Mutating a minibinder against a bacterial PilZ domain protein

The target was a bacterial PilZ domain-containing protein.

Target sequence: MKVQLQRQAVRLRVDEEELAQLLAGESVENLTRFGGDRGWGMVLSLHAGQQAVLLEGSEYCRLMLPREAVQSLALRLPCRDGLGFGIALDDDISLQLQFDVDVRDSLRQRGPHRRAPST

Starting binder sequence: SSKEEKEIFERFKKFPPEIQAYFEELYNGVKKQYKGLSPKEVEEEMAKYLKKYFKPQNPEEYEEFMKNMKQ

The predicted pose of the binder on its target:
């Protein structure tokens, strides 16, 4: 999973294999260790709720996204557009989350999106 | 521990299946995120995240949500 951080914006990008892991109820991660239990990263999983959930931590955060939203996105692949979520944090701080699936990988796995031409 | 966890999950079964799944998934997420918590402590921490992310505009919306859960 690719993670981009810019201030209060987080972008997550998964490939098709990672998307399949998420939809199967598994987590995907990007973790970096600096020795002992020290590190940073994100663990991503899905849930049946309607809101993005952030479980805070010193070594990594655990992010849980609505399964129904991710399932709906998966049906539209290949797609450049992803999902957007606002996550309220303590102290009137918010996090803006973007989640997408790598469009190049979707094209390889699913092939080009074919539209039947109007006749 | 295991007995306490089973009792917690039995309470989750009183909710509609989708809500039960959500509670079980959030419980398991909290348990994995925070090492060394007892099942009761996991449930307490889970409840904090439910209150944070399930944000009824007022107590009446919260009561309606709980009412629609059916017990």
């Amino acid at each position: 999973m690719k993670v981009q951080l810019q201030r209060q914006a987080v972008r997550l990008r998964v490939d098709e294999e990672e998307l399949a892991q998420l939809l199967a109820g598994e987590s995907v991660e990007n973790l970096t260790r600096f020795g002992g239990d020290r590190g940073w990263g994100m663990v991503l999983s899905l849930h049946a709720g309607q809101q993005a959930v952030l479980l805070e931590g010193s070594e990594y955060c655990r992010l849980m996204l609505p399964r129904e939203a991710v399932q709906s996105l998966a049906l539209r692949l290949p797609c450049r557009d992803g999902l957007g979520f606002g996550i309220a944090l303590d102290d009137d701080i918010s996090l803006q989350l973007q989640f997408d699936v790598d469009v190049r990988d979707s094209l390889r796995q699913r092939g080009p999106h074919r539209r039947a031409p109007s006749t | 521990s295991s007995k306490e966890e089973k009792e917690i999950f039995e309470r989750f079964k009183k909710f509609p299946p989708e809500i039960q799944a959500y509670f079980e998934e959030l419980y398991n997420g909290v348990k994995k995120q925070y090492k060394g918590l007892s099942p009761k402590e996991v449930e307490e921490e889970m409840a904090k995240y439910l209150k944070k992310y399930f944000k009824p505009q007022n107590p009446e919306e919260y009561e309606e949500f709980m009412k629609n859960m059916k017990q």

All structures and effects on binding described here were computed rather than measured, and may be mistaken.

1. The first mutant was Y22F+K52Q. In the starting template, binder Tyr22 lay against target His47, Ala48 and Gly49, while Lys52 formed salt bridges with target Glu56 and Asp90. The pair was predicted to be tolerated, without benefit, and was not kept. Phe22 added target Val53 to its neighbours, and Gln52 traded both bridges for contact with target Leu89. New hydrogen bonds from binder Tyr53 to the target backbone may have offset the lost charge pairing.

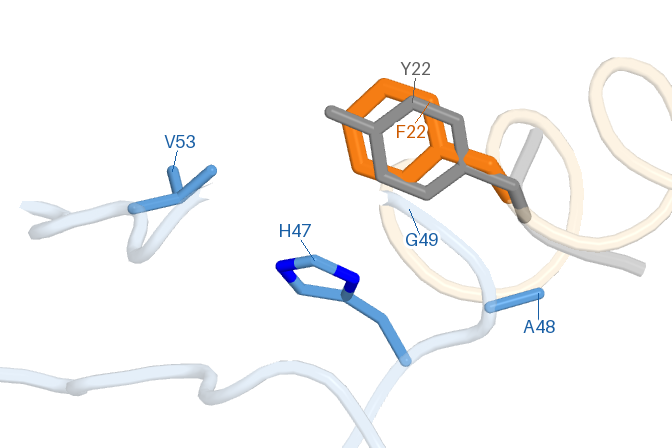
Y22F beside target His47, Ala48, Gly49 and Val53, with the old side chain gray, the new one orange and the target's residues blue. Here and below, any dashes link polar atoms that lie close in one sampled model; the text counts only contacts that most of the models share.

2. K52R+N58H changed the same bridging lysine and a loop asparagine with no lasting target contact. This mutant outperformed the template in silico and replaced it. Arg52 paired with target Glu56 and rested on Leu89, binder Lys48 also reached Glu56, and His58 stayed unengaged. Arginine's combination of charge and broad packing surface may have suited the site, although its contribution was not isolated.

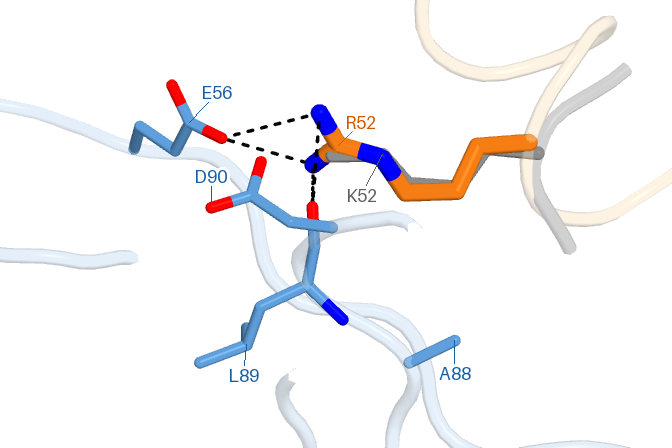
K52R among target Glu56, Ala88, Leu89 and Asp90.

3. A21K+G29A enlarged two residues of binder helix 2, where Ala21 had only grazed target Ala48, and Gly29 target Leu55 and Arg62. The combination was predicted to be advantageous and was carried forward. Ala29 met target Met64, while Lys21 leaned on target Ala48, though close to the like charge of Arg67. Better packing, and alanine's greater preference for helices over glycine, plausibly outweighed that repulsion.

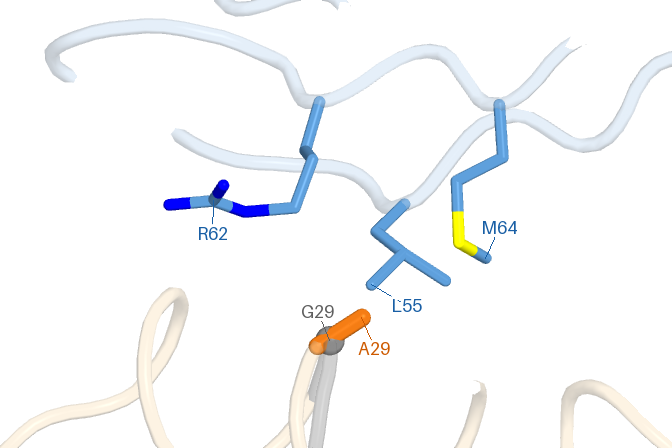
G29A with target Leu55, Arg62 and Met64.

4. A29M+Y53M replaced the alanine touching target Met64 and a tyrosine that covered target Val53 and Ile87 while hydrogen-bonding to the Ala88 backbone. It was expected to hurt severely, and the template stood. No reliable binding arrangement emerged, so crowding at position 29 and loss of the aromatic ring both remained possible causes.

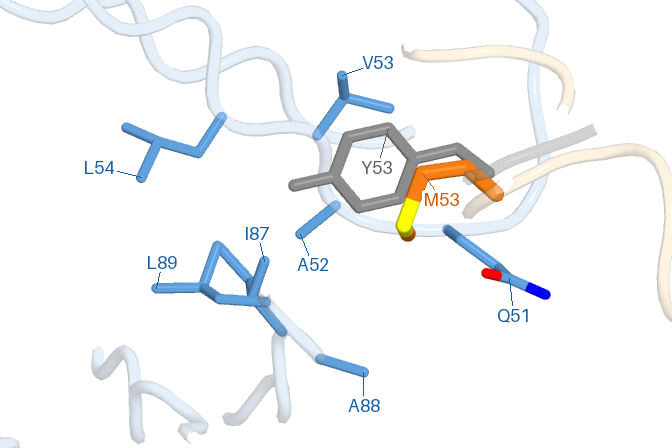
Y53M and the target surface around Val53, Ile87 and Ala88.

5. In Q33E+E45K, the outgoing Gln33 had touched target Leu55 and Tyr60 and hydrogen-bonded to Arg62 and the backbones of Glu56 and Tyr60. Binder Glu45 had no persistent partner. The mutations were expected to help, and both entered the template. Glu33 formed a salt bridge with target Arg62 and backbone hydrogen bonds with Ser58. Binder Tyr34 shifted from target Glu56 to Gly57, and binder Leu26 met target Leu55. The new charge pair offered a likely explanation, though Lys45, without direct contact, might have contributed through longer-range attraction.

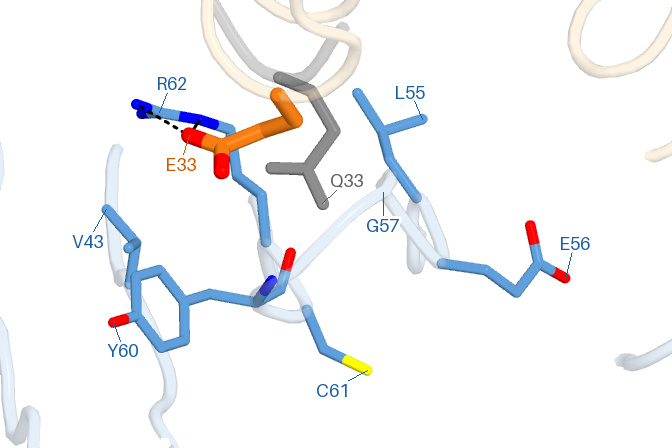
Q33E near target Leu55, Glu56, Tyr60 and Arg62.

6. Y34K+R52N altered Tyr34, which touched target Gly57 and hydrogen-bonded to its backbone, and Arg52, which now bridged target Glu56 and Asp90 beside Leu89. The mutant underperformed greatly in silico and was dropped. It could not be placed on the target with confidence, leaving each mutation's share unknown.

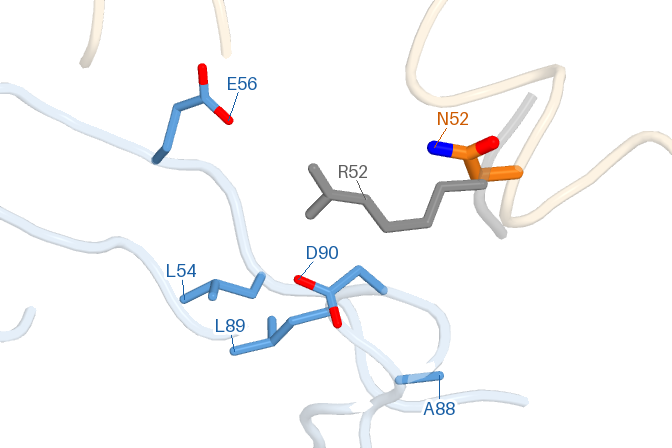
R52N facing target Glu56, Leu89 and Asp90.

7. R52Y+Y53M exchanged that arginine and the adjacent tyrosine, which lay on target Val53 and Ile87 and hydrogen-bonded to the Leu54 and Ala88 backbones. Predicted to be highly damaging, the pair was set aside. The modelled complex was too uncertain to interpret, but tyrosine lacks arginine's charge and methionine lacks tyrosine's hydroxyl, so two neighbouring anchors may have weakened together.

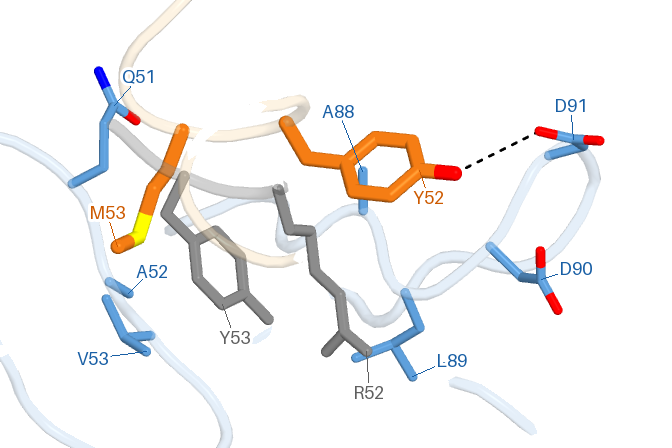
R52Y+Y53M with target residues including Val53, Ala88, Leu89 and Asp90.

8. Y49D+R52K returned the bridging arginine to lysine and replaced Tyr49, which lay across target Leu55 and Glu56 and hydrogen-bonded to the latter. This was expected to hurt badly, and the template was retained. No dependable contacts could be read. Aspartate would remove a ring and bring negative charge near target Glu56, making it the likelier cause.

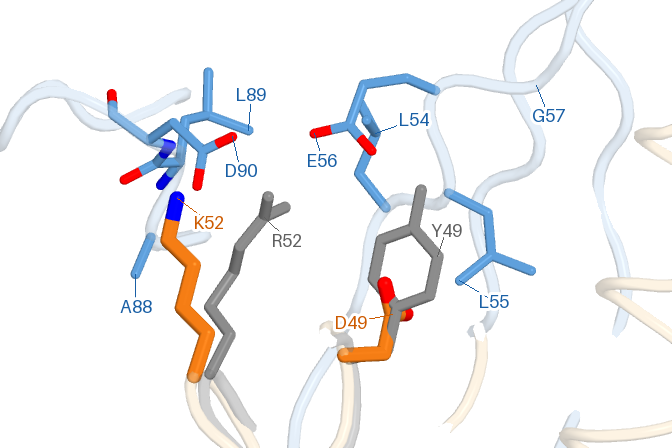
Y49D+R52K overlaid on the template's pose, near target Leu55, Glu56, Leu89 and Asp90.

9. A29G+R52K restored two starting residues, at the contact with target Met64 and at the bridges to Glu56 and Asp90. The reversal was predicted to be tolerated, about level with the template, which remained in place. Lys52 kept both bridges, while Gly29 merely brushed target Leu55 and Arg62. Lysine thus seemed adequate here, pointing further to Y49D as the problem in the preceding mutant.

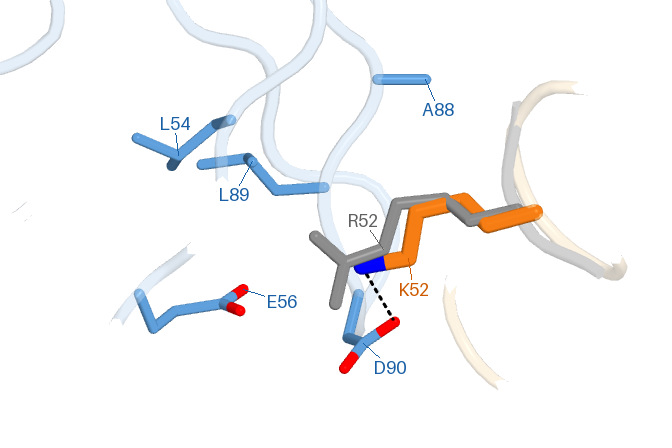
R52K alongside target Glu56, Leu89 and Asp90.

10. K21H+K32Y removed two binder lysines near positive charges: Lys21 touched target Ala48 close to Arg67, and Lys32 lay near target Arg62. The mutant underperformed in silico and was not adopted. His21 and Tyr32 made only glancing contact with those same residues. Relieving apparent repulsion was not enough, perhaps because packing on Ala48 also diminished.

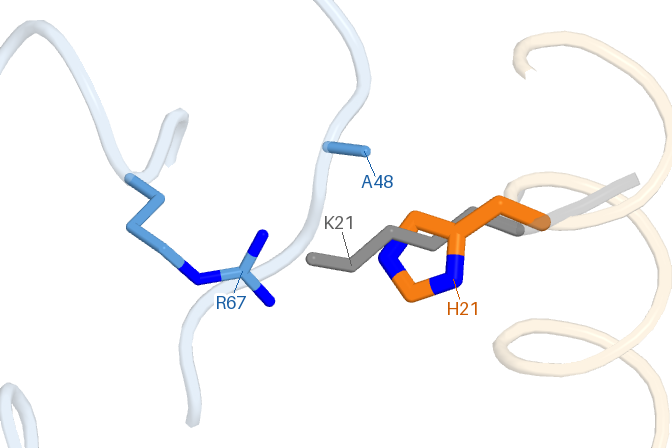
K21H next to target Ala48 and Arg67.

11. E33V+K48T changed two salt-bridging residues, Glu33 opposite target Arg62 and Lys48 opposite target Glu56. The pair was predicted to be damaging and was discarded. Val33 nestled against target Leu55, Tyr60 and Arg62, while Thr48 had no stable partner. Nonpolar packing apparently did not repay the loss of both bridges and the hydrogen bonds to target Ser58.

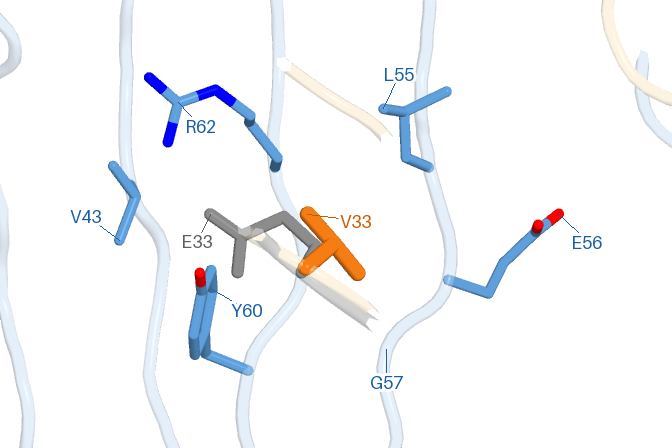
E33V amid target Leu55, Tyr60 and Arg62.

12. Y34L+R52L put leucines in place of the tyrosine on target Gly57 and the arginine between target Glu56 and Asp90. In silico it underperformed by a wide margin, leaving the template unchanged. No trustworthy complex was obtained. Leucine's side chain can supply neither hydrogen bonds nor charge, which may have mattered at either site.

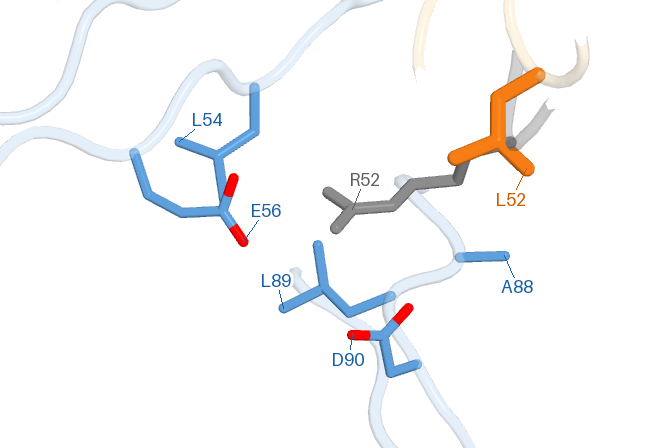
R52L in the vicinity of target Glu56, Leu89 and Asp90.

13. K21A+R52V shortened the lysine on target Ala48 and the same bridging arginine. These mutations were expected to hurt considerably and were not kept. Ala21 lost steady contact, and Val52 scarcely reached target Ala88. Since glutamine had been tolerated at position 52 without salt bridges, valine's short reach and poor fit to a helix may have mattered beyond its lack of charge.

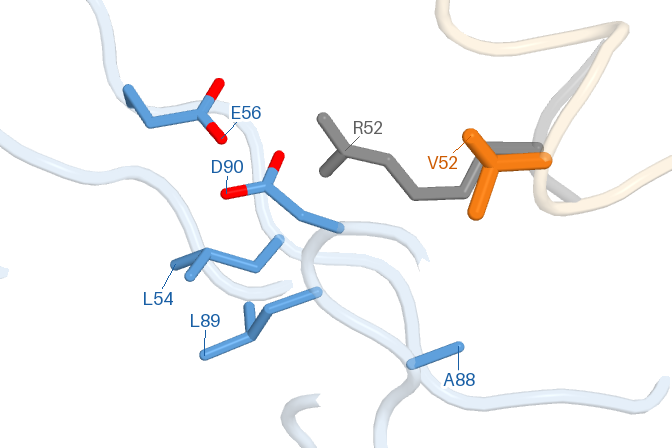
R52V with target Glu56, Ala88, Leu89 and Asp90.

14. E33H+Y53V replaced the glutamate paired with target Arg62 and the tyrosine spanning target Val53 and Ile87. The change was predicted to be strongly damaging, so the template stayed. His33 touched target Leu55, Glu56 and Tyr60 through Arg62, but formed no salt bridge. The binder's new valine met target Gln51 and Val53, giving up Ile87 and the hydrogen bonds to the target backbone. These losses probably outweighed histidine's added contacts.

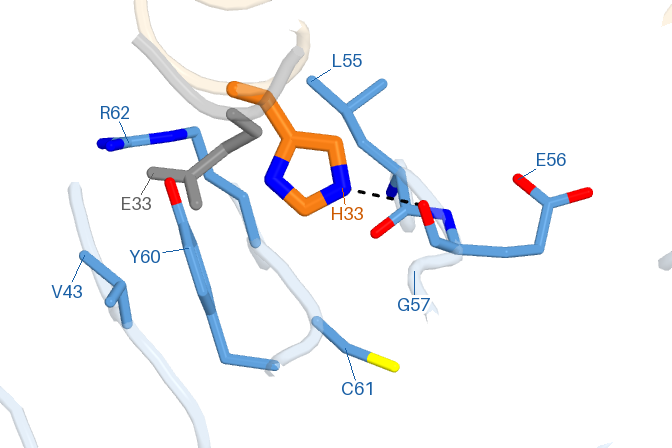
E33H surrounded by target Leu55, Glu56, Tyr60, Cys61 and Arg62.

15. K48Y+Y53T altered the same tyrosine and a lysine paired with target Glu56. The mutant underperformed heavily in silico and was passed over. Tyr48 hydrogen-bonded to target Asp90, but Thr53 retained only target Val53, and binder Arg52 lost its bridge to Glu56. A small, branched side chain again seemed unable to stand in for the tyrosine.

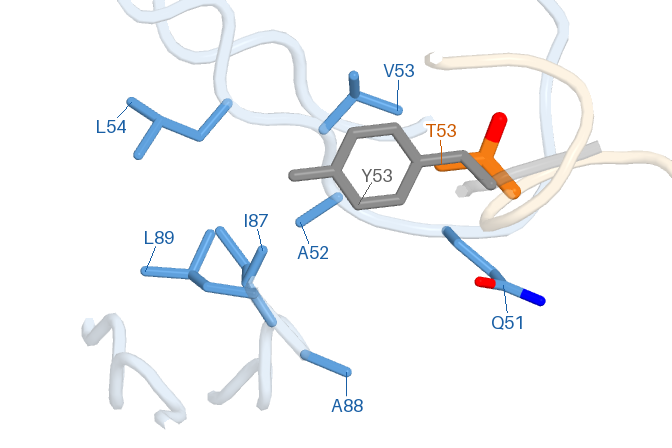
Y53T opposite target Val53, Leu54, Ile87 and Ala88.

16. K35M+Y49E changed Lys35, whose backbone hydrogen-bonded to target Ser58, and Tyr49, which lay on target Leu55 and Glu56. It was predicted to be very damaging and was not retained. Its position on the target was unresolved. Methionine could in principle preserve a backbone bond, so suspicion fell again on exchanging the ring for an acid beside Glu56.

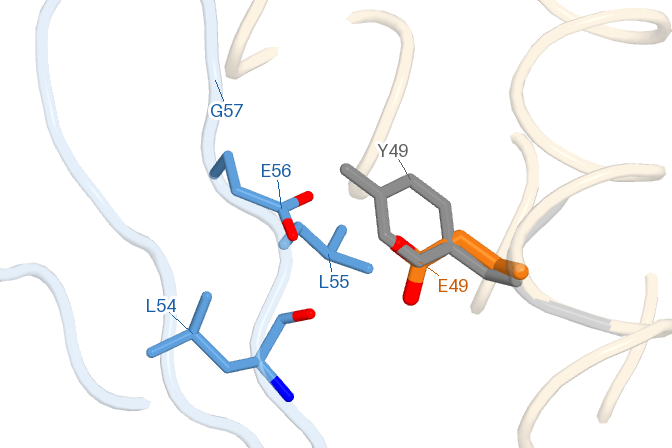
Y49E superimposed on the template's pose, with target Leu54, Leu55, Glu56 and Gly57.

The best design was mutant 5, carrying A21K+G29A+Q33E+E45K+K52R+N58H. It far outperformed the starting binder in silico, with a confidently predicted interface.

Final binder sequence: SSKEEKEIFERFKKFPPEIQKYFEELYNAVKKEYKGLSPKEVEEKMAKYLKRYFKPQHPEEYEEFMKNMKQ

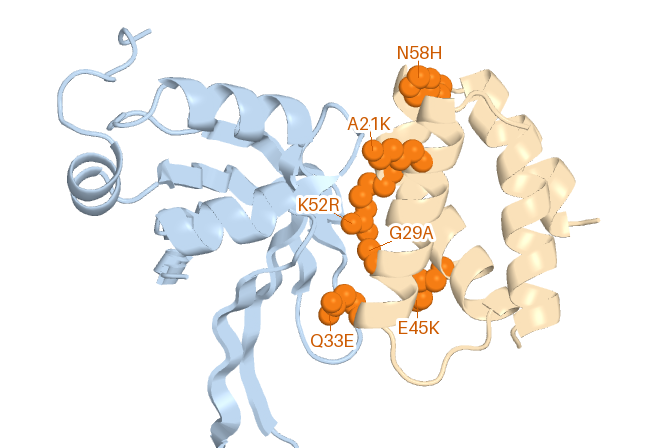
The whole final complex, with the target pale blue, the binder pale orange and side chains that differ from the start as orange spheres.

The predictions favored a binder whose helix 3 presented Tyr49 to target Leu55 and Glu56, and Tyr53 to target Val53 and Ile87, each combining ring packing with hydrogen bonds. Binder position 52 suited a long polar side chain near target Glu56 and Asp90: arginine or lysine, with glutamine tolerated in the starting design. On helix 2, the preferred design set Glu33 against target Arg62, Lys21 against target Ala48 and a small residue at 29, with loop Tyr34 holding the target backbone. Binder Glu25 paired with target Arg67 but was never varied.

The predictions disfavored mutants with acids at binder position 49, nonaromatic residues at 34 or 53, short or hydrophobic residues at 52, or valine or histidine at 33. Because mutations always came in pairs, these preferences for individual positions remained inferences.